The target is a protein from Planococcus annotated as containing an AraC-type arabinose-binding/dimerisation domain, and the sequence used may be just one domain of it.

Target sequence: MELIAAPYHLNDKAKNIQPILNVEKTKIINIQLQQGETVPEHAVDADVAIIARSGKVNFTVEGKTVEVSPQQVLYMAPLEKHSLAAVEASDLMVVQTKR

The binding site spans several strands and their adjoining loops. The binder is a nanobody (VHH) of 126 residues.

Starting design: QVQLVESGGALVQPGGSLRLSCAASGFTVSTAVMRWYRQAPGKEREWVAAIYSLTGKKTYEDSVKGRFTISRDDARNTVYLQMNSLKPEDTAVYYCAAVRILRLSPNTPPIIIYHWGQGTQVTVSS

Here is the predicted structure of the unmutated complex.
């Protein structure tokens, strides 16, 4: 087993994107964004689950926008194009499961 | 309506100091994320510094950290960029920008609006 730290990184930077787990079919990426920071449109060839540890982030997925908070989990199918814009300082776990 | 007006750009010698101002109208600077960008000739516009609305937290691009300071004067509705220890590489047009986040309903994603000033020229040359 491995216990992996994902500490807060935004004391003196606007954005931090860090892979924290990469095993055979599973990747976990920690994304931390200050208010108003973005991640440009991209796609991943995997099932993607987004879990917010804190904050609120607008996800635009195939032209539709939803706000993701700790009260929701966002699922995206493989190759759905998406971009992010932080409504407030936010901390996300991105779980990618290869098919 | 919304207007951002930069001023204070000048010709200065290497090692000199300069203070840029961004006067805002049509919104209150403390309610927005206020940013400075710069664009050198032939290059893409790059982020320089930000001050965040809720916390007043400040962030800086690595090459200006320790030399530049962003600040906000809420009474004058103005944002500043204090630039010290200027280098020829800092030569650029400097732009003030605002990111406004408007929640029109608690049940819908907020609207994020970006505004830009017209820029002010900073030239660092001996």

No assay was performed: every structure and every effect on binding described here was computed. Residues are numbered sequentially along each chain, not by an antibody scheme.

In the starting model, the binder's CDR2 and nearby framework met the target's N-terminal stretch, including the loop from L10 to A14. CDR1 and CDR2 gathered around target Q34 to E37, with binder R35 forming a salt bridge to E37. CDR3 lay across target N58, T65 to E67, A85 and V87. Each mutant was made from the best design so far and compared with it, and all mutations were in the binder.

## Mutant 1: T108A+P110S

According to the structural model, T108A+P110S greatly decreased binding, and no reliable bound arrangement was found. Both positions are in CDR3. T108 had only grazed target E67, whereas P110 had rested against target V87 and made a backbone hydrogen bond to N58. Serine lacks proline's nonpolar ring and leaves the backbone freer, which made it the likelier cause, although this pair did not separate the two mutations.

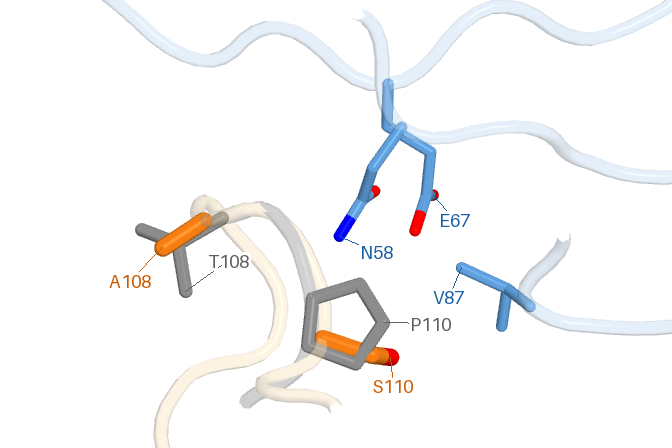
P110S+T108A is shown near target N58, E67 and V87, with old side chains in gray, new ones in orange and target residues in blue. Only one of the repeated predictions is pictured each time, with dashes for its possible hydrogen bonds; the text follows the consensus of the predictions, so the two can differ.

## Mutant 2: V99N+P110N

The V99N+P110N mutant was predicted to perform far worse against the target than the starting design. V99, early in CDR3, had made only glancing contact with target G36, while P110 had sat against N58 and V87. Two nonpolar side chains became polar amides, and the model could no longer place the binder with confidence. Lost packing or a changed loop shape could have been responsible.

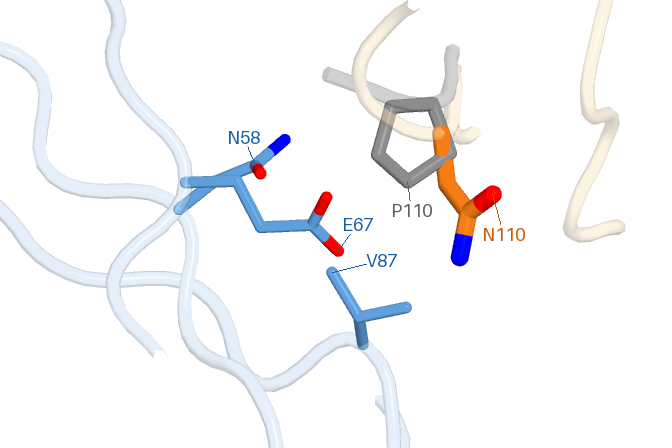
P110N is shown with target N58, E67 and V87, with the mutant laid onto the earlier design's pose.

## Mutant 3: Y52L+P110N

Modeled next was Y52L+P110N, which appeared to impair binding severely. In CDR2, Y52 had lain against target Q34 and Q35, and leucine offers less flat surface for those side chains. With the CDR3 proline also gone, no dependable complex emerged, so the cost of Y52L itself remained unknown.

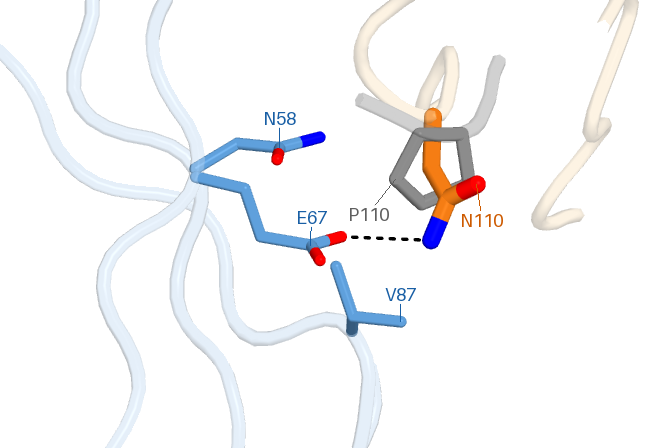
P110N is shown beside target N58, E67 and V87.

## Mutant 4: V99L+Y114P

Following V99L+Y114P, the binder was expected to bind about as tightly as the starting design. In CDR3, the longer L99 settled against target G36, which valine had hardly reached. P114 made no persistent contact, whereas tyrosine had brushed target G36 and T38. A small gain may have offset a small loss, or neither mutation may have mattered much. The pair was not carried forward.

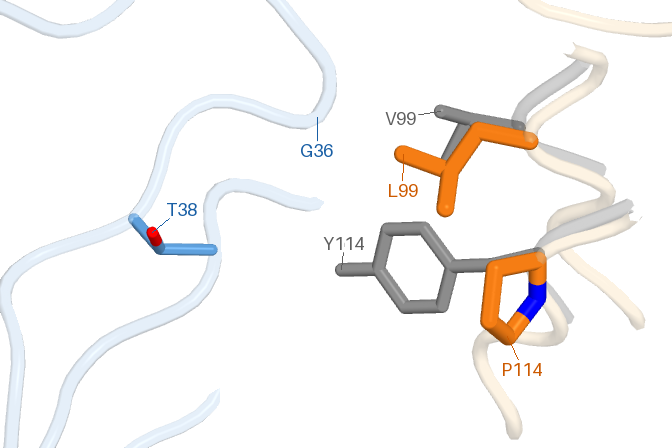
V99L+Y114P is shown with target G36 and T38.

## Mutant 5: P110T

Where P110T was made alone, predicted affinity fell steeply, and the binder had no trustworthy placement on the target. Replacing this proline was therefore enough to disrupt the modeled complex. Threonine retains the backbone carbonyl that could bond to target N58, so the loss probably lay in the ring, which restrains the loop and had fitted against target V87. That reading also agreed with the serine and asparagine mutants.

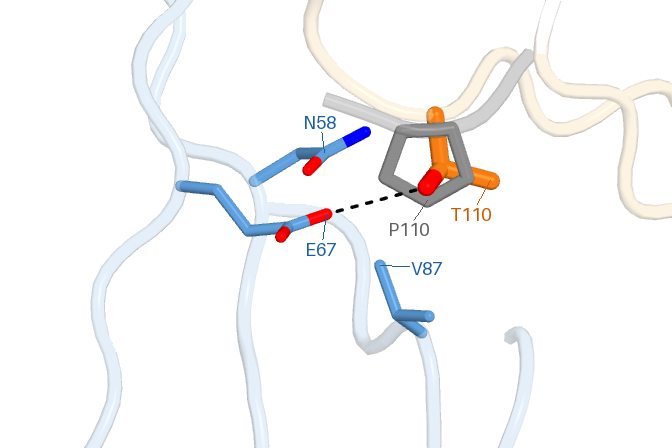
P110T is shown next to target N58, E67 and V87.

## Mutant 6: K57L+T59I

Relative to the starting design, K57L+T59I seemed to favor complex formation in the model. In CDR2, K57 had contacted target N11 and hydrogen-bonded to Y8 and the backbone of L10 and N11. Leucine gave up those bonds and only skimmed target L10, N11 and Q34. Meanwhile, I59 nestled against target D12, K13 and Q34, where threonine had scarcely reached K13. Elsewhere, binder I112 gained contact with target V87, and binder Y114 formed a hydrogen bond to the backbone of target G36.

Polar residues still have nonpolar carbon segments, and covering these with isoleucine may have outweighed the lost hydrogen bonds. Neither mutation was tried alone, so the credit belonged to the pair. Both were carried forward in the new best design so far.

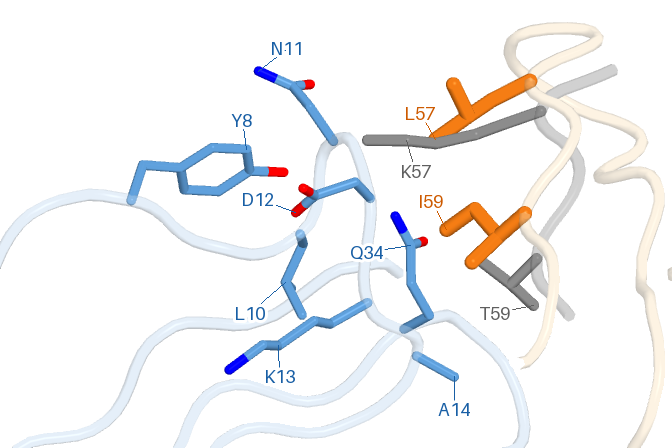
K57L+T59I is shown with target Y8, L10 to A14, and Q34.

## Mutant 7: L57M+I112Y

The structural model indicated that L57M+I112Y sharply decreased binding, leaving no credible bound pose. L57 had lightly touched target L10, N11 and Q34, while I112 in CDR3 had covered the nonpolar target residues A85 and V87. Tyrosine may have brought its hydroxyl into a spot with no suitable partner, but the longer, more flexible methionine could also have contributed.

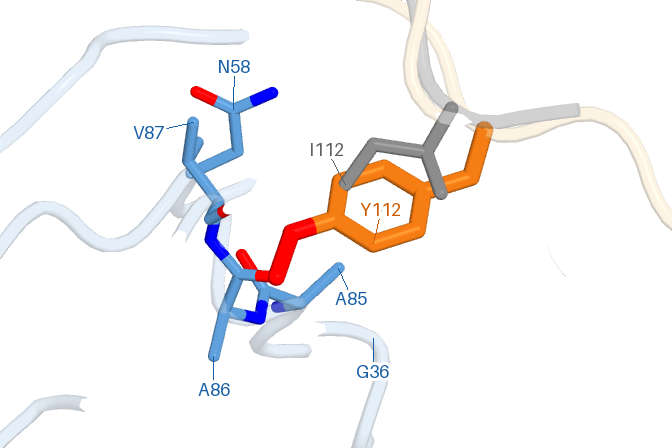
I112Y is shown with target G36, N58 and A85 to V87.

## Mutant 8: L57Y

Against the target, the L57Y mutant was computed to perform far worse than the best design so far. Tyrosine exchanged leucine's light contacts for a hydrogen bond to the backbone of target N11, and binder framework residue K65 gained a salt bridge to target D12. These contacts did not explain the decline. A bulky ring may fit poorly beside this target loop, and leucine was retained.

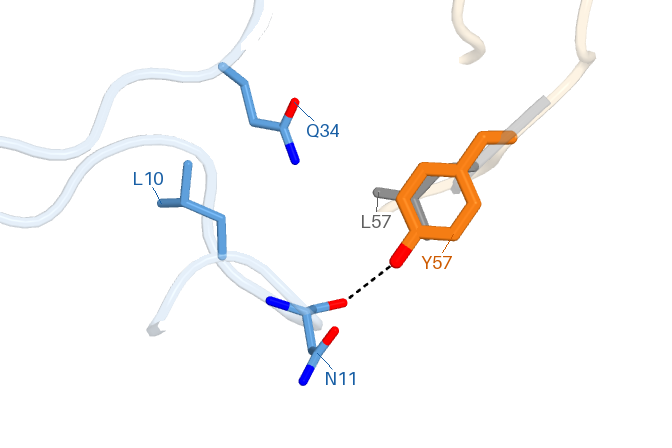
L57Y is shown beside target L10, N11 and Q34.

## Mutant 9: R35W+P109N

The pair modeled here was R35W+P109N, and it appeared to weaken binding drastically. Binder R35 in CDR1 had formed a salt bridge with target E37 and hydrogen bonds to the backbone of target Q35 and G36, a network that uncharged tryptophan cannot reproduce. P109 in CDR3 had lain along target T65, V66 and E67. No convincing complex remained, and either loss might have accounted for that.

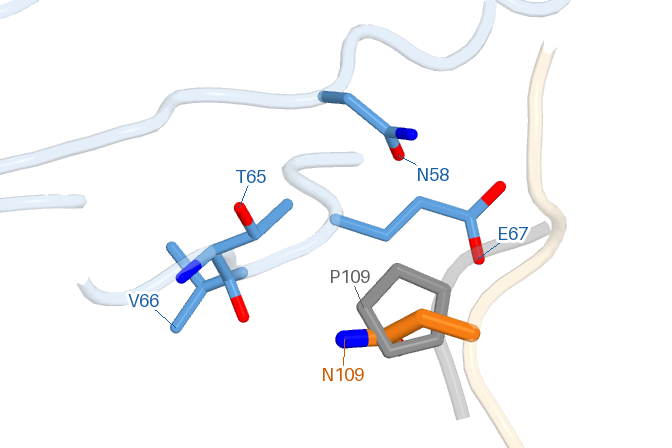
P109N is shown with target N58 and T65 to E67, with the mutant superimposed on the earlier design's pose.

## Mutant 10: I101V

After I101V, the binder was predicted to hold the target about as tightly as the best design so far. This CDR3 residue leaned on target Q35 both before and after the mutation. Valine keeps isoleucine's branched, nonpolar character with one carbon fewer, which apparently sufficed. With no clear gain, I101 stayed.

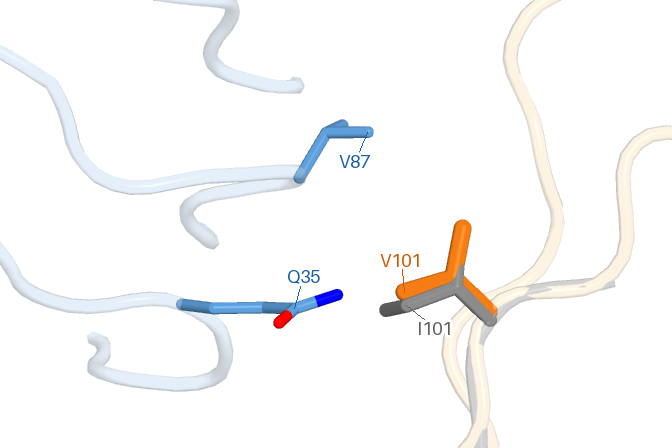
I101V is shown with target Q35 and V87.

## Mutant 11: L54S+P110F

With L54S+P110F in place, computed affinity dropped a long way, and the binder's position became uncertain. L54 in CDR2 had only just reached target Q35 and E88, while P110 had supplied its contacts with N58 and V87. Phenylalanine is nonpolar, but it is much larger than proline and does not constrain the backbone in the same way. The result suggested that hydrophobicity alone was insufficient at 110, though L54S may have shared the blame.

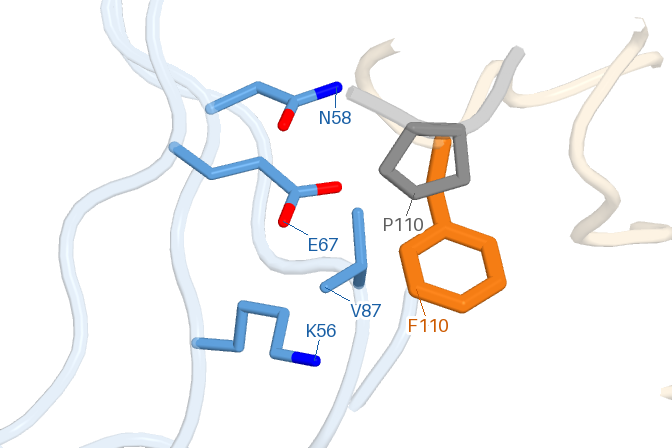
P110F is shown among target K56, N58, E67 and V87.

## Mutant 12: V33Y+R35K

Compared with the best design so far, V33Y+R35K seemed to disfavor complex formation strongly, and the model gave no reliable pose. Both positions are in CDR1. V33 had fitted against target Q35, where tyrosine may have been too large. Lysine kept the positive charge of binder R35 but lacked the broad guanidinium group suited to engaging target E37 and the neighboring backbone together. Crowding and lost hydrogen bonds could not be told apart.

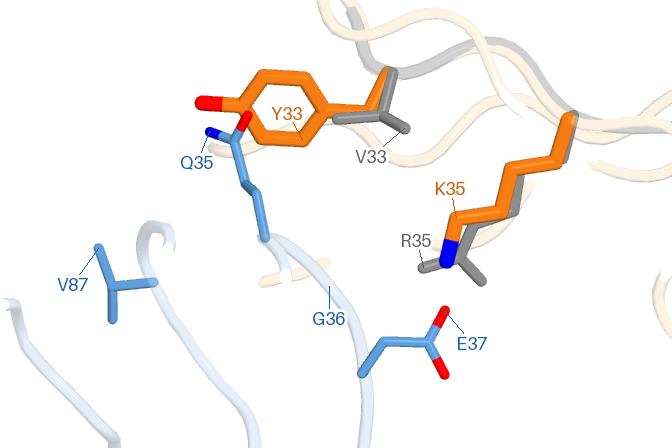
V33Y+R35K is shown with target Q35, G36, E37 and V87, with the mutant laid onto the earlier design's pose.

## Mutant 13: I112N+Y114F

According to the model, I112N+Y114F reduced binding by a wide margin, with no well-defined complex. In CDR3, asparagine put a polar amide where isoleucine had covered target A85 and V87. Phenylalanine removed the hydroxyl from Y114, a residue that had hydrogen-bonded to the backbone of target G36. Since the starting design had tolerated losing Y114 in mutant 4, I112N was the stronger suspect, but it was not isolated.

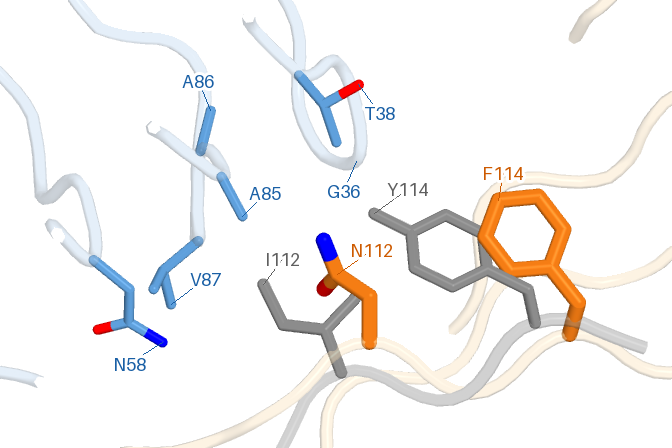
I112N+Y114F is shown with target G36, T38, N58 and A85 to V87.

## Mutant 14: I112F

The I112F mutant was predicted to perform better against the target than the best design so far. Phenylalanine kept the contacts with target A85 and V87 and extended them to N58 and A86. Binder L54 also settled against target Q35, while binder Y114 lost its hydrogen bond to target G36.

The broad, nonpolar ring probably covered this patch more fully than isoleucine had. Its success suggested that the trouble in mutant 7 came from the tyrosine hydroxyl, from L57M or from both. I112F was carried forward alongside K57L+T59I.

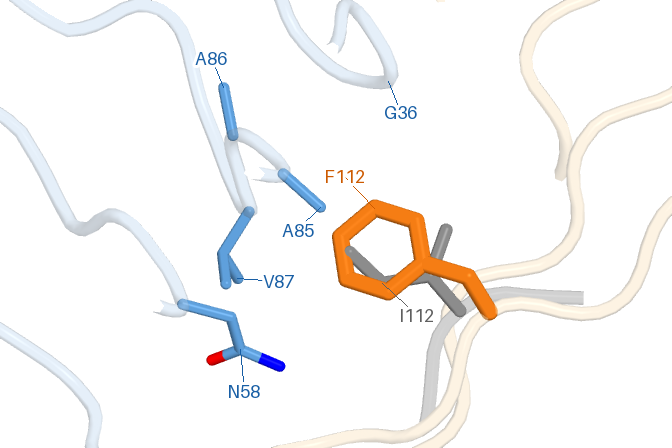
I112F is shown with target G36, N58 and A85 to V87.

## Mutant 15: I101M

When I101M was modeled, it appeared to impair binding. Methionine lay against target Q35 and V87 just as isoleucine had, so the contacts did not account for the difference. Given that valine had been tolerated, this CDR3 position may prefer a compact, branched side chain to a flexible one. The mutation was not kept.

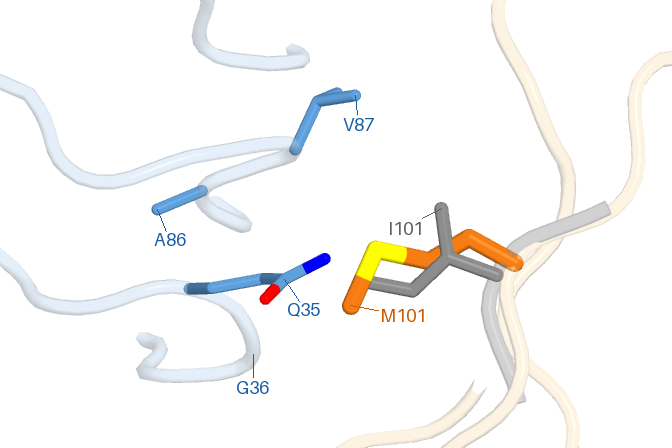
I101M is shown beside target Q35, G36, A86 and V87.

## Mutant 16: V33G

Following V33G, the binder was expected to bind less tightly than the best design so far. Glycine removed the CDR1 side chain that had rested on target Q35 and made no lasting contact of its own. Binder R35 gained a hydrogen bond to the backbone of target Q35, but this apparently did not compensate for the lost packing or added flexibility. V33 was retained.

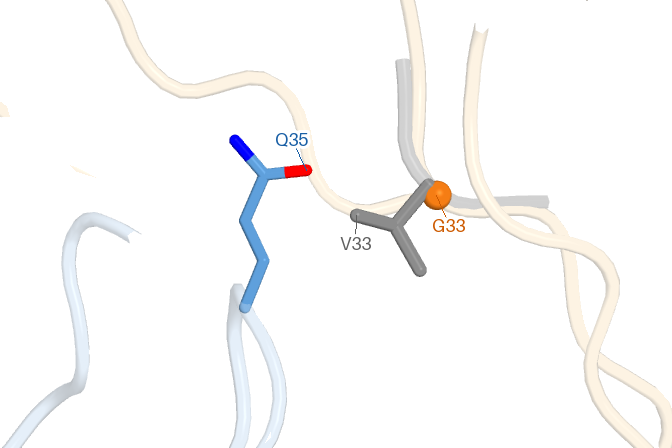
V33G is shown with target Q35.

## The final design

The best design overall carried K57L+T59I+I112F. It was predicted to bind far better than the starting design, and its interface was modeled with confidence.

Final sequence: QVQLVESGGALVQPGGSLRLSCAASGFTVSTAVMRWYRQAPGKEREWVAAIYSLTGLKIYEDSVKGRFTISRDDARNTVYLQMNSLKPEDTAVYYCAAVRILRLSPNTPPIFIYHWGQGTQVTVSS

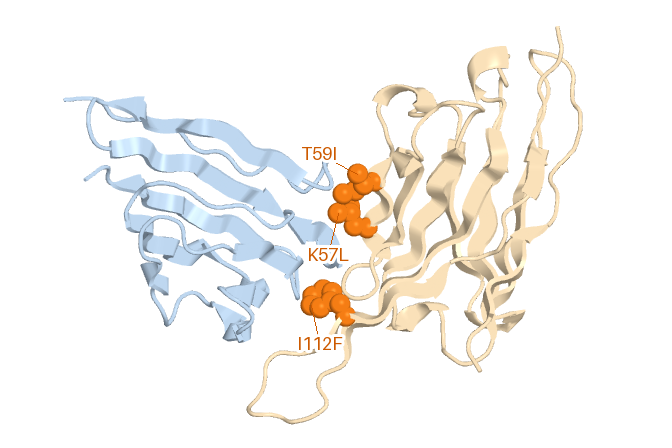
The whole final complex is shown with the target in pale blue, the binder in pale orange and the side chains changed by K57L+T59I+I112F as orange spheres.

## What the target wants from a binder

Along the target surface formed by N58, T65 to E67 and A85 to V87, the predictions favored a restrained, nonpolar CDR3. Proline at binder 110 and phenylalanine at 112 had the clearest support, each from a single mutation. Position 101 accepted isoleucine or valine but fared worse with methionine. Binder P109 and the salt bridge from binder R103 to target E67 persisted, although neither was tested alone, and R103 also sat near the like charge of target K56.

Around target Q34 to E37, the predictions favored keeping valine at binder 33, where glycine cost predicted affinity. Binder Y52 and L54 added packing, S53 hydrogen-bonded to target Q35, and R35 paired with target E37. Arginine looked the safest choice there, though its replacements came only in double mutants. Beside the target loop from L10 to A14, the favored combination was two medium-sized aliphatic residues, binder L57 and I59.

The predictions argued against replacing P110 or placing tyrosine at 57 and, less directly, against polar groups at 112 or a bulky residue at 33. New hydrogen bonds and salt bridges did not guarantee better predicted binding. The modeled gains came with broader nonpolar packing while the CDR3 prolines and binder R35 stayed in place.